# Redesigning a nanobody against a Roadblock/LC7 protein

The binder covered a largely helical surface of a Roadblock/LC7 domain-containing protein from Nonomuraea. This surface drew on stretches near both ends of the target chain and mixed hydrophobic side chains with acidic ones.

Target sequence: MDNLKQGALGIDLMISELVDADPGITHAAVISTDGRPLATTLHLAPGRAELLASYACELLKLAWGAATGFNAGSAHQVMIEMGGGVLITQTINDHLGLAVLADPECDLGNVAWHITHVANEVRQTVTPDVQKALHATRFR

Starting nanobody sequence: QVQLQESGGGLVQAGGSLRLSCAVSGITFSSSRMYWYRQAPGKQRELVAIIGASGKTNYADSAKGRFTISRDNTKNTVYLQMDNLKPEDTAVYYCNAFFNNKQYWGQGTQVTVSS

Predicted structure:
């Protein structure tokens, strides 16, 4: 029980520090691949968190479909550049993704590096039991 | 080249205290998150505490209120103060870091709490 909750709480710390470490990153969330936000940074209102998770999930599904359709292996990351910002979503594992909102004039190289590093760190921290706890905590 | 070295383990009676240290070299310590894990005989390794580069901390429920993680960036050292120890805390304690997309582990330090 304790290990499952602790793993979930450590993810909040990691994404909070992701936003702190890169001035171009404004918000971050760990999402379920079924489209639900599991952890979010401060100042991301619940409705915005759900919207971010929903779009990130659909983008990753589309990316996986493209990878399969072109026999290109697996999809890892999707980026949308918009007039008012950048949405980047990164696969963590089969069940989790990392979604990031960044300023339109951010350093995309730095942002991509930080996102990849945090996604890999989350992957090393998450066990199947921690993943179950993340889903359970969010639905209660 | 990356090295994590735990120290401070030992035998202690229930209700007692120990302070674990982990000296770290070969990474950019001040920007790294540091972890304490433990593994009791016959059990899976479990996360005990996290301290971020910002100084933010998280604890397993079993550790809250009894254990304190801290860091000294001038000494590249992370600490785990363990108070009010219980026999259930008996385990090998491991220091852990994630740096440049790789996990690094110390060799561990044994903590034994007798009743």
């Amino acid at each position: 029980m304790d290990n499952l909750k602790q793993g979930a709480l450590g993810i909040d710390l990691m994404i909070s520090e992701l936003v702190d470490a890169d001035p171009g990153i404004t918000h971050a969330a760990v999402i379920s691949t079924d489209g639900r936000p599991l952890a979010t940074t401060l100042h991301l209102a619940p409705g915005r968190a759900e919207l971010l998770a929903s779009y990130a999930c659909e983008l990753l599904k589309l990316a996986w479909g493209a990878a399969t359709g072109f026999n290109a292996g697996s999809a890892h990351q999707v980026m949308i550049e918009m007039g008012g910002g950048v949405l980047i979503t990164q696969t963590i594992n089969d069940h989790l993704g990392l979604a990031v909102l960044a300023d339109p004039e951010c350093d995309l190289g730095n942002v991509a590096w930080h996102i990849t590093h945090v996604a890999n760190e989350v992957r090393q921290t998450v066990t199947p039991d921690v993943q179950k706890a993340l889903h359970a905590t969010r639905f209660r | 080249q990356v090295q994590l070295q735990e120290s401070g383990g030992g035998l202690v009676q229930a209700g007692g205290s120990l302070r674990l240290s982990c000296a770290v070299s070969g990474i950019t310590f001040s920007s790294s998150r540091m972890y304490w894990y433990r593994q009791a005989p016959g059990k899976q390794r479990e996360l005990v505490a996290i301290i971020g580069a910002s100084g933010k901390t998280n604890y397993a429920d079993s550790a809250k209120g009894r254990f304190t993680i801290s860091r000294d960036n001038t000494k590249n050292t992370v600490y785990l103060q363990m108070d009010n120890l219980k026999p259930e805390d008996t385990a090998v304690y491991y220091c852990n870091a994630f740096f440049n997309n790789k996990q690094y582990w110390g060799q561990g330090t044994q903590v034994t709490v007798s009743s």

Residues are numbered sequentially along each chain, without an antibody numbering scheme. All structures and binding effects here were computed, not measured, and may be mistaken.

Initially, the nanobody's Arg33 formed salt bridges with the target's Glu17 and Glu121, and its Tyr35 hydrogen-bonded to Glu121. Its CDR2 loop followed the target's first helix, while CDR3 lay over target residues 117 to 124. Each candidate was built from, and compared with, the best design so far, called the reference.

## Candidate 1: A53Y, N58A, N101G

With A53Y and N58A in CDR2 and N101G in CDR3, predicted binding was stronger. Tyr53 kept alanine's backbone hydrogen bond to the target's Glu17, added packing, and also bonded to that residue's backbone. Ala58 touched the target's Leu9 as asparagine had, while Gly101 gave up a hydrogen bond to the target's Asn120. The tyrosine's added contacts may have outweighed that loss, although no swap was tested alone. This became the reference.

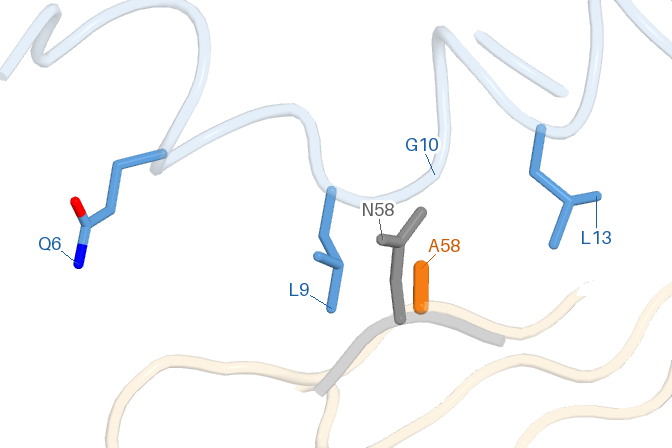
The nanobody's N58A swap near Leu9 and Leu13, with the old side chain gray, the new one orange and target residues blue. Dashes in these pictures mark polar contacts in a single prediction; a bond that most other predictions lack is treated as absent in the text.

## Candidate 2: Y53H, K56L, T57L

The CDR2 swaps Y53H, K56L and T57L were disfavored by the calculation. His53 lost tyrosine's bond to the backbone of the target's Glu17. Leu56 still touched the target's Leu13 but could not reproduce lysine's hydrogen bond to Ser16 or salt bridge with Asp20. Position 57 only grazed the target with either residue. The lost polar contacts were a plausible cause, and the reference stood.

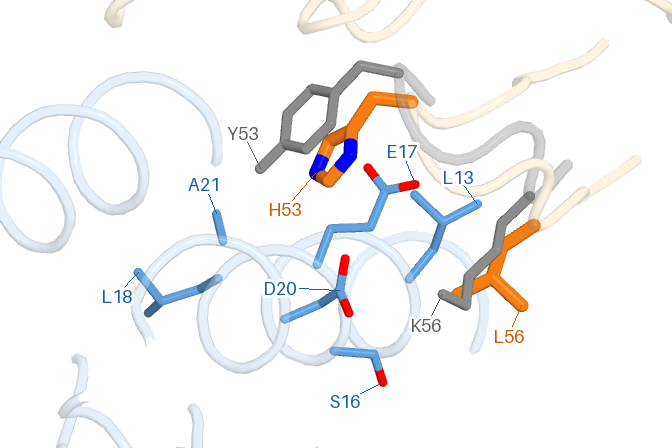
K56L and Y53H beside the target's Leu13, Ser16, Glu17 and Asp20.

## Candidate 3: Y35N, S54D, F98Y

Combining Y35N in CDR1, S54D in CDR2 and F98Y in CDR3 made predicted binding much weaker. No reliable pose emerged, so only the old contacts offered clues. Tyr35 and Phe98 had both rested against the target's Glu121, and Ser54 had hydrogen-bonded to its Glu17. Asparagine may have been too short at 35, and aspartate at 54 may have repelled the glutamate. The swaps were dropped.

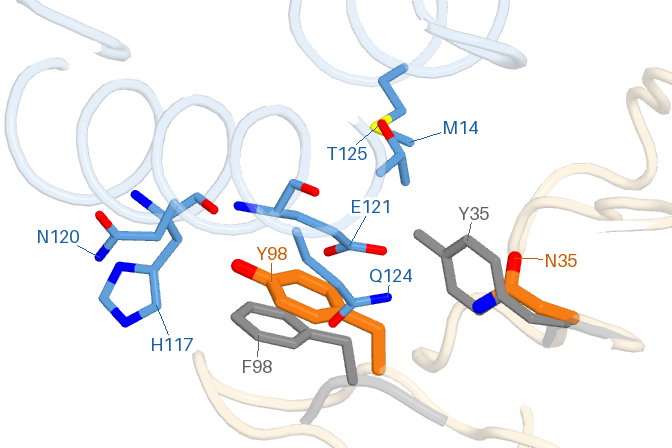
F98Y and Y35N, laid onto the earlier design's pose, near the target's Met14, Glu121 and Gln124.

## Candidate 4: S54V

Carrying S54V alone, this candidate was predicted to bind much worse. Valine kept the backbone hydrogen bond and packing with the target's Glu17, but had no hydroxyl for serine's side-chain bond. In this pose it reached no new target residue, which may have left the loss uncompensated. The reference kept serine.

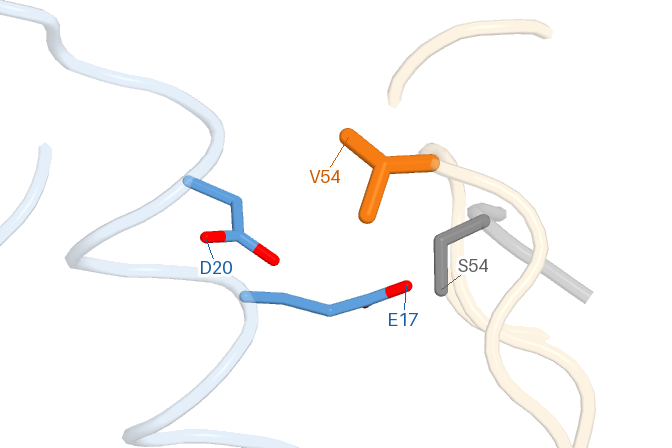
S54V beside the target's Glu17 and Asp20.

## Candidate 5: S31I, R33F, K56R

The calculation favored S31I and R33F in CDR1 together with K56R in CDR2. Ser31 had made no lasting contact, whereas Ile31 lay against the target's Trp113 and His117 and made a backbone hydrogen bond to the latter. Phe33 surrendered arginine's salt bridges but packed against the target's Leu13, Met14, Glu17 and Glu121. Arg56 preserved the salt bridge with the target's Asp20.

The pose also shifted, bringing the nanobody's Tyr53 onto the target's Ala21. Better hydrophobic coverage may have repaid the lost charge pairs. All three swaps entered the reference.

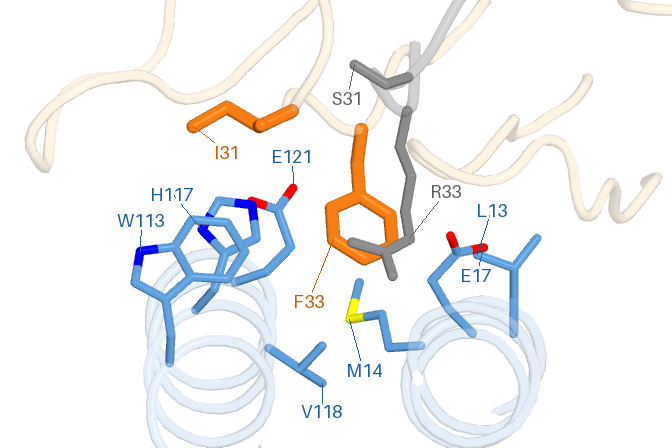
R33F and S31I against the target's Leu13, Met14, Glu17, Trp113, His117 and Glu121.

## Candidate 6: R56K

Restoring lysine with R56K weakened predicted binding. Like arginine, it touched the target's Leu13 and Ser16 and paired with Asp20, and it even added packing on Glu17 and Asp20. The contacts therefore did not explain the decline, though arginine's broad, flat charged group may have fitted better. Arg56 stayed.

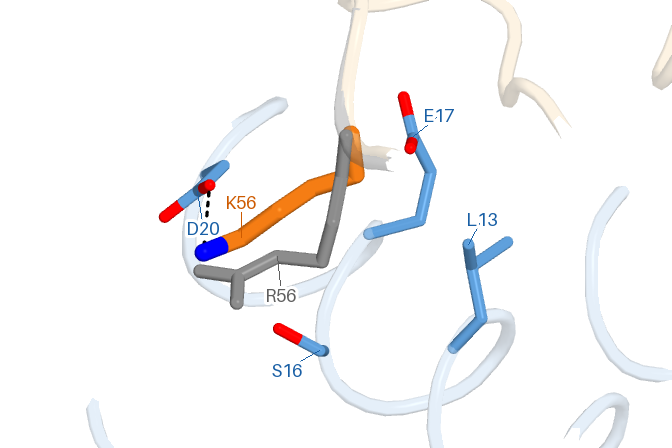
R56K near the target's Leu13, Ser16, Glu17 and Asp20.

## Candidate 7: K102R

After K102R in CDR3, predicted binding was essentially unchanged. Neither side chain made lasting contact with the target, and the charge was conserved, so little effect was to be expected. The reference kept lysine.

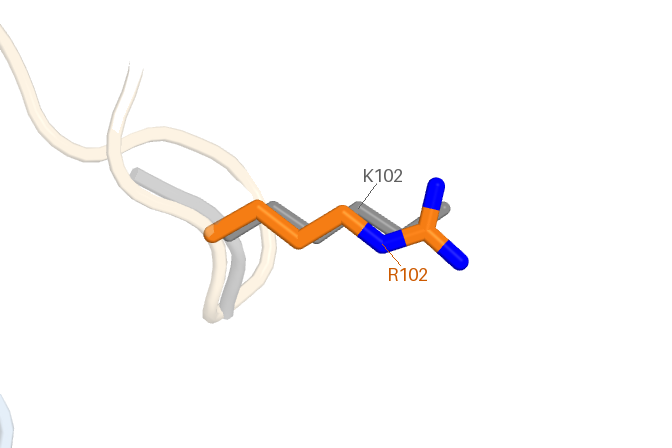
K102R, with no target residue close enough to be drawn.

## Candidate 8: Y35F

The swap Y35F was strongly disfavored by the calculation. Phenylalanine rested against the target's Met14 but lacked the hydroxyl that had bonded to Glu121. The nanobody's Ile31 also lost its packing on the target's His117. So large an effect from removing one oxygen suggested that the hydrogen bond anchored the interface. Tyr35 was retained.

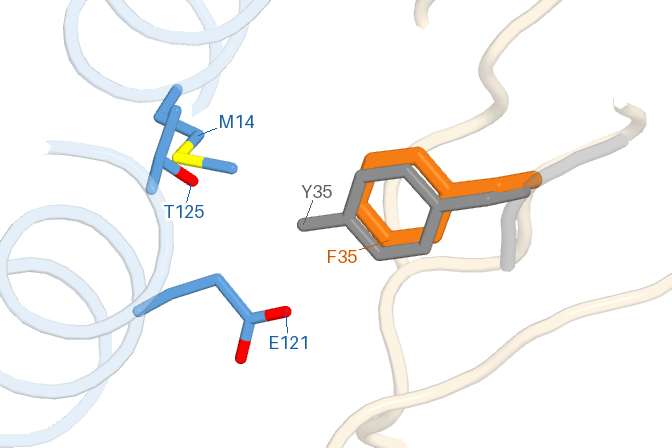
Y35F near the target's Met14, Glu121 and Thr125.

## Candidate 9: I31S, F33Y, A58F

With I31S, F33Y and A58F, predicted binding was far weaker. The model gave no dependable pose. Serine removed the side chain that had covered the target's Trp113 and His117, and tyrosine brought a hydroxyl toward its Leu13 and Met14. Phenylalanine added bulk where Ala58 had met the target's Leu9 and Leu13. Any of these could have been responsible, and none was kept.

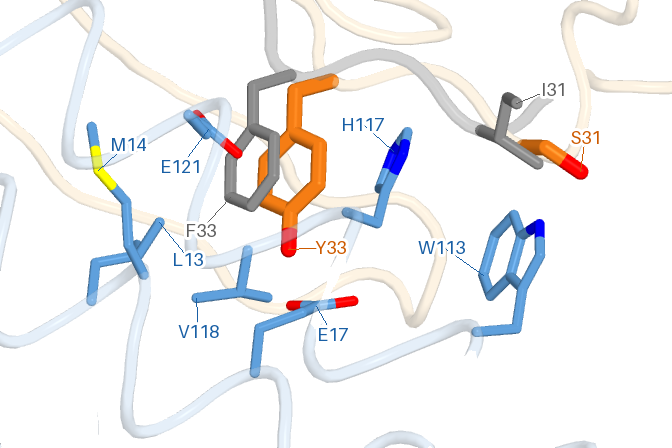
F33Y and I31S with the target's Leu13, Met14, Trp113 and His117.

## Candidate 10: F33W

Enlarging the ring with F33W gave a candidate predicted to bind much worse. Tryptophan reached the target's His117 and Val118 but left Leu13, and the nanobody's Phe98 lost contact with the target's Thr125. The larger ring probably fitted less well between the helices, despite its new neighbors. Phe33 remained.

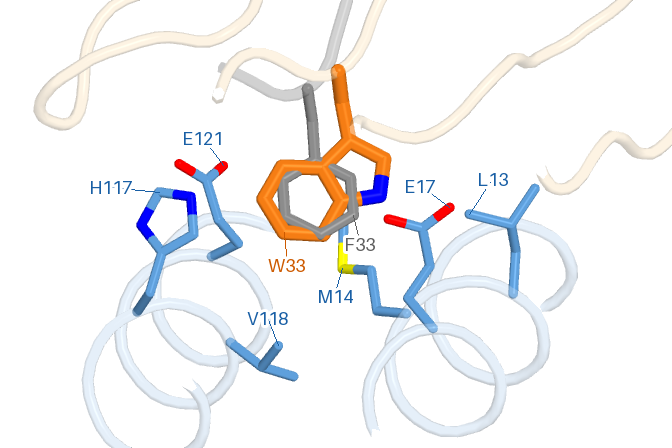
F33W among the target's Leu13, Met14, Glu17, His117, Val118 and Glu121.

## Candidate 11: Y35N

On its own, Y35N sharply weakened predicted binding. No trustworthy pose was found. Asparagine can donate hydrogen bonds, but was probably too short to reach the target's Glu121 as tyrosine had. Together with candidate 8, this suggested that the position needed both reach and a donor. The reference was unchanged.

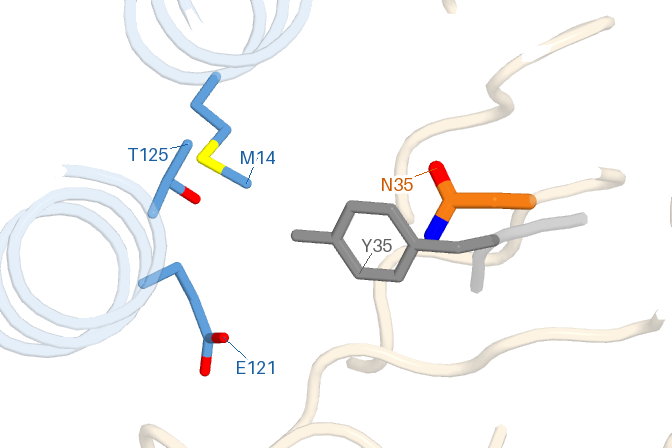
Y35N near the target's Met14, Glu121 and Thr125.

## Candidate 12: G55N, A58M, F98Q

The calculation strongly disfavored the combination of G55N, A58M and F98Q. Asn55, like glycine, only brushed the target's Glu17, and Met58 extended alanine's contacts to the target's Asp12. Gln98 hydrogen-bonded to the target's Glu121 but abandoned phenylalanine's packing on Gln124 and Thr125. Losing that aromatic cover may have cost more than the new bonds supplied, although the other swaps could have contributed. All were discarded.

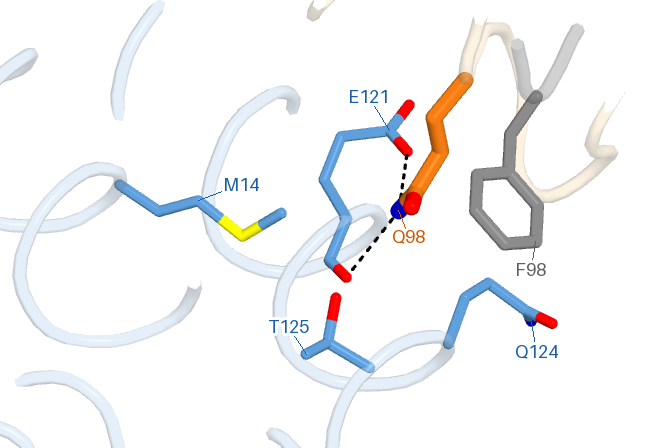
F98Q beside the target's Glu121, Gln124 and Thr125.

## Candidate 13: S54V

When S54V was made on the current reference, predicted binding was stronger. Serine's side-chain bond to the target's Glu17 again disappeared, but valine now packed against Glu17, Asp20 and Ala21. The nanobody's Gly55 and Arg56 also gained backbone hydrogen bonds to Glu17.

The contrast with candidate 4 suggested that the swaps and pose shift of candidate 5 had given valine a setting in which it could make up for the missing hydroxyl. This became the reference.

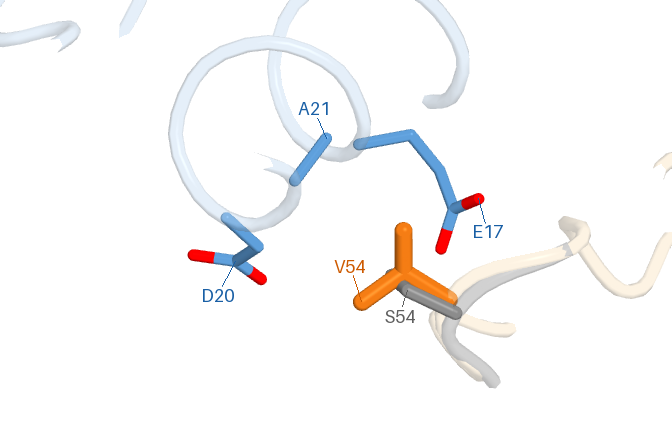
S54V beside the target's Glu17, Asp20 and Ala21.

## Candidate 14: F33I, Y53Q, R56S

A candidate bearing F33I, Y53Q and R56S was predicted to bind far worse. It could not be placed reliably on the target. The swaps removed the central ring at 33 and the arginine paired with the target's Asp20. They also removed Tyr53, which by then covered the target's Ala21, His114, His117 and Val118. The individual costs could not be separated, and the reference stood.

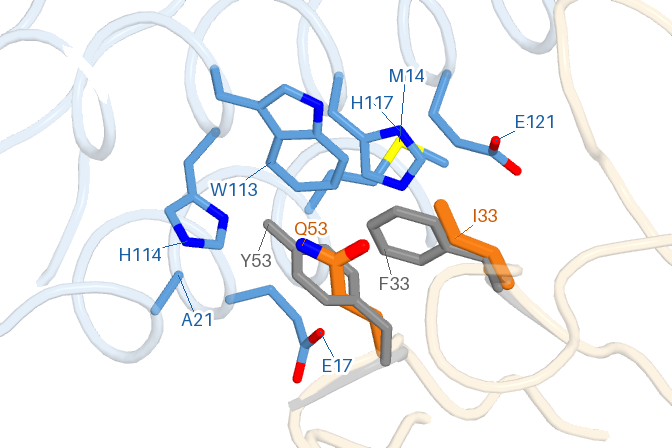
Y53Q and F33I, laid onto the earlier design's pose, near the target's Met14, Glu17, Ala21, His114 and His117.

## Candidate 15: F33L, Y35S, G101Y

Predicted binding fell steeply with F33L, Y35S and G101Y. No convincing pose was obtained. Leucine replaced the flat ring at 33, and tyrosine added bulk where Gly101 had skimmed the target's Gln124. Serine kept a hydroxyl at 35 but probably could not reach the target's Glu121, in line with the other swaps there. None was adopted.

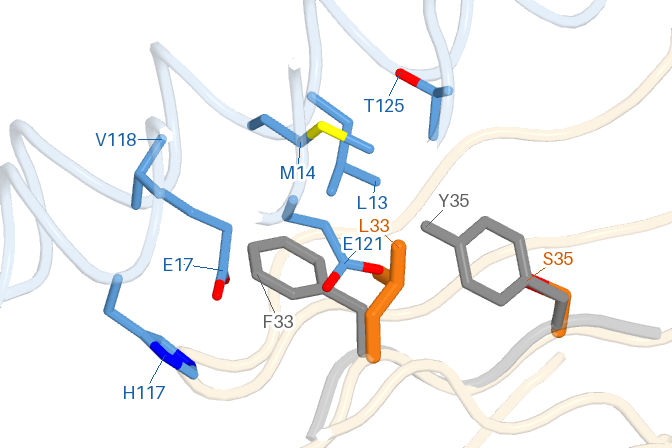
F33L and Y35S, laid onto the earlier design's pose, near the target's Leu13, Met14, Glu17 and Glu121.

## The final design

Candidate 13 was the best overall and was predicted to bind far better than the start, with a confidently modelled interface. It carried S31I, R33F, A53Y, S54V, K56R, N58A and N101G.

Final nanobody sequence: QVQLQESGGGLVQAGGSLRLSCAVSGITFSISFMYWYRQAPGKQRELVAIIGYVGRTAYADSAKGRFTISRDNTKNTVYLQMDNLKPEDTAVYYCNAFFNGKQYWGQGTQVTVSS

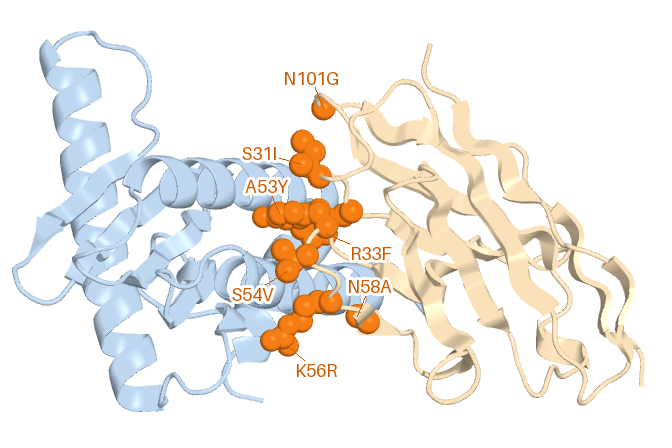
The final complex, with the target pale blue, the nanobody pale orange and side chains that differ from the start as orange spheres.

## What this target wants from a binder

The predictions favored a hydrophobic center held by well-placed polar contacts. The clearest preferences were for the binder's Tyr35, bonded to the target's Glu121, and Phe33, covering its Leu13 and Met14. Arginine was preferred to lysine at 56, opposite the target's Asp20, while the CDR2 backbone bonded to the target's Glu17.

Evidence for the surrounding positions came only from combined swaps. It pointed to isoleucine at 31 against the target's Trp113 and His117, tyrosine at 53 near its His114, a small residue at 58 over its Leu9, and phenylalanine at 98 over its Gln124 and Thr125.

The calculations argued against shortening Tyr35 or removing its hydroxyl, enlarging Phe33 to tryptophan, and probably losing the positive charge at 56. They favored valine over serine at 54 only in the later setting, where it also packed against the target's Asp20 and Ala21.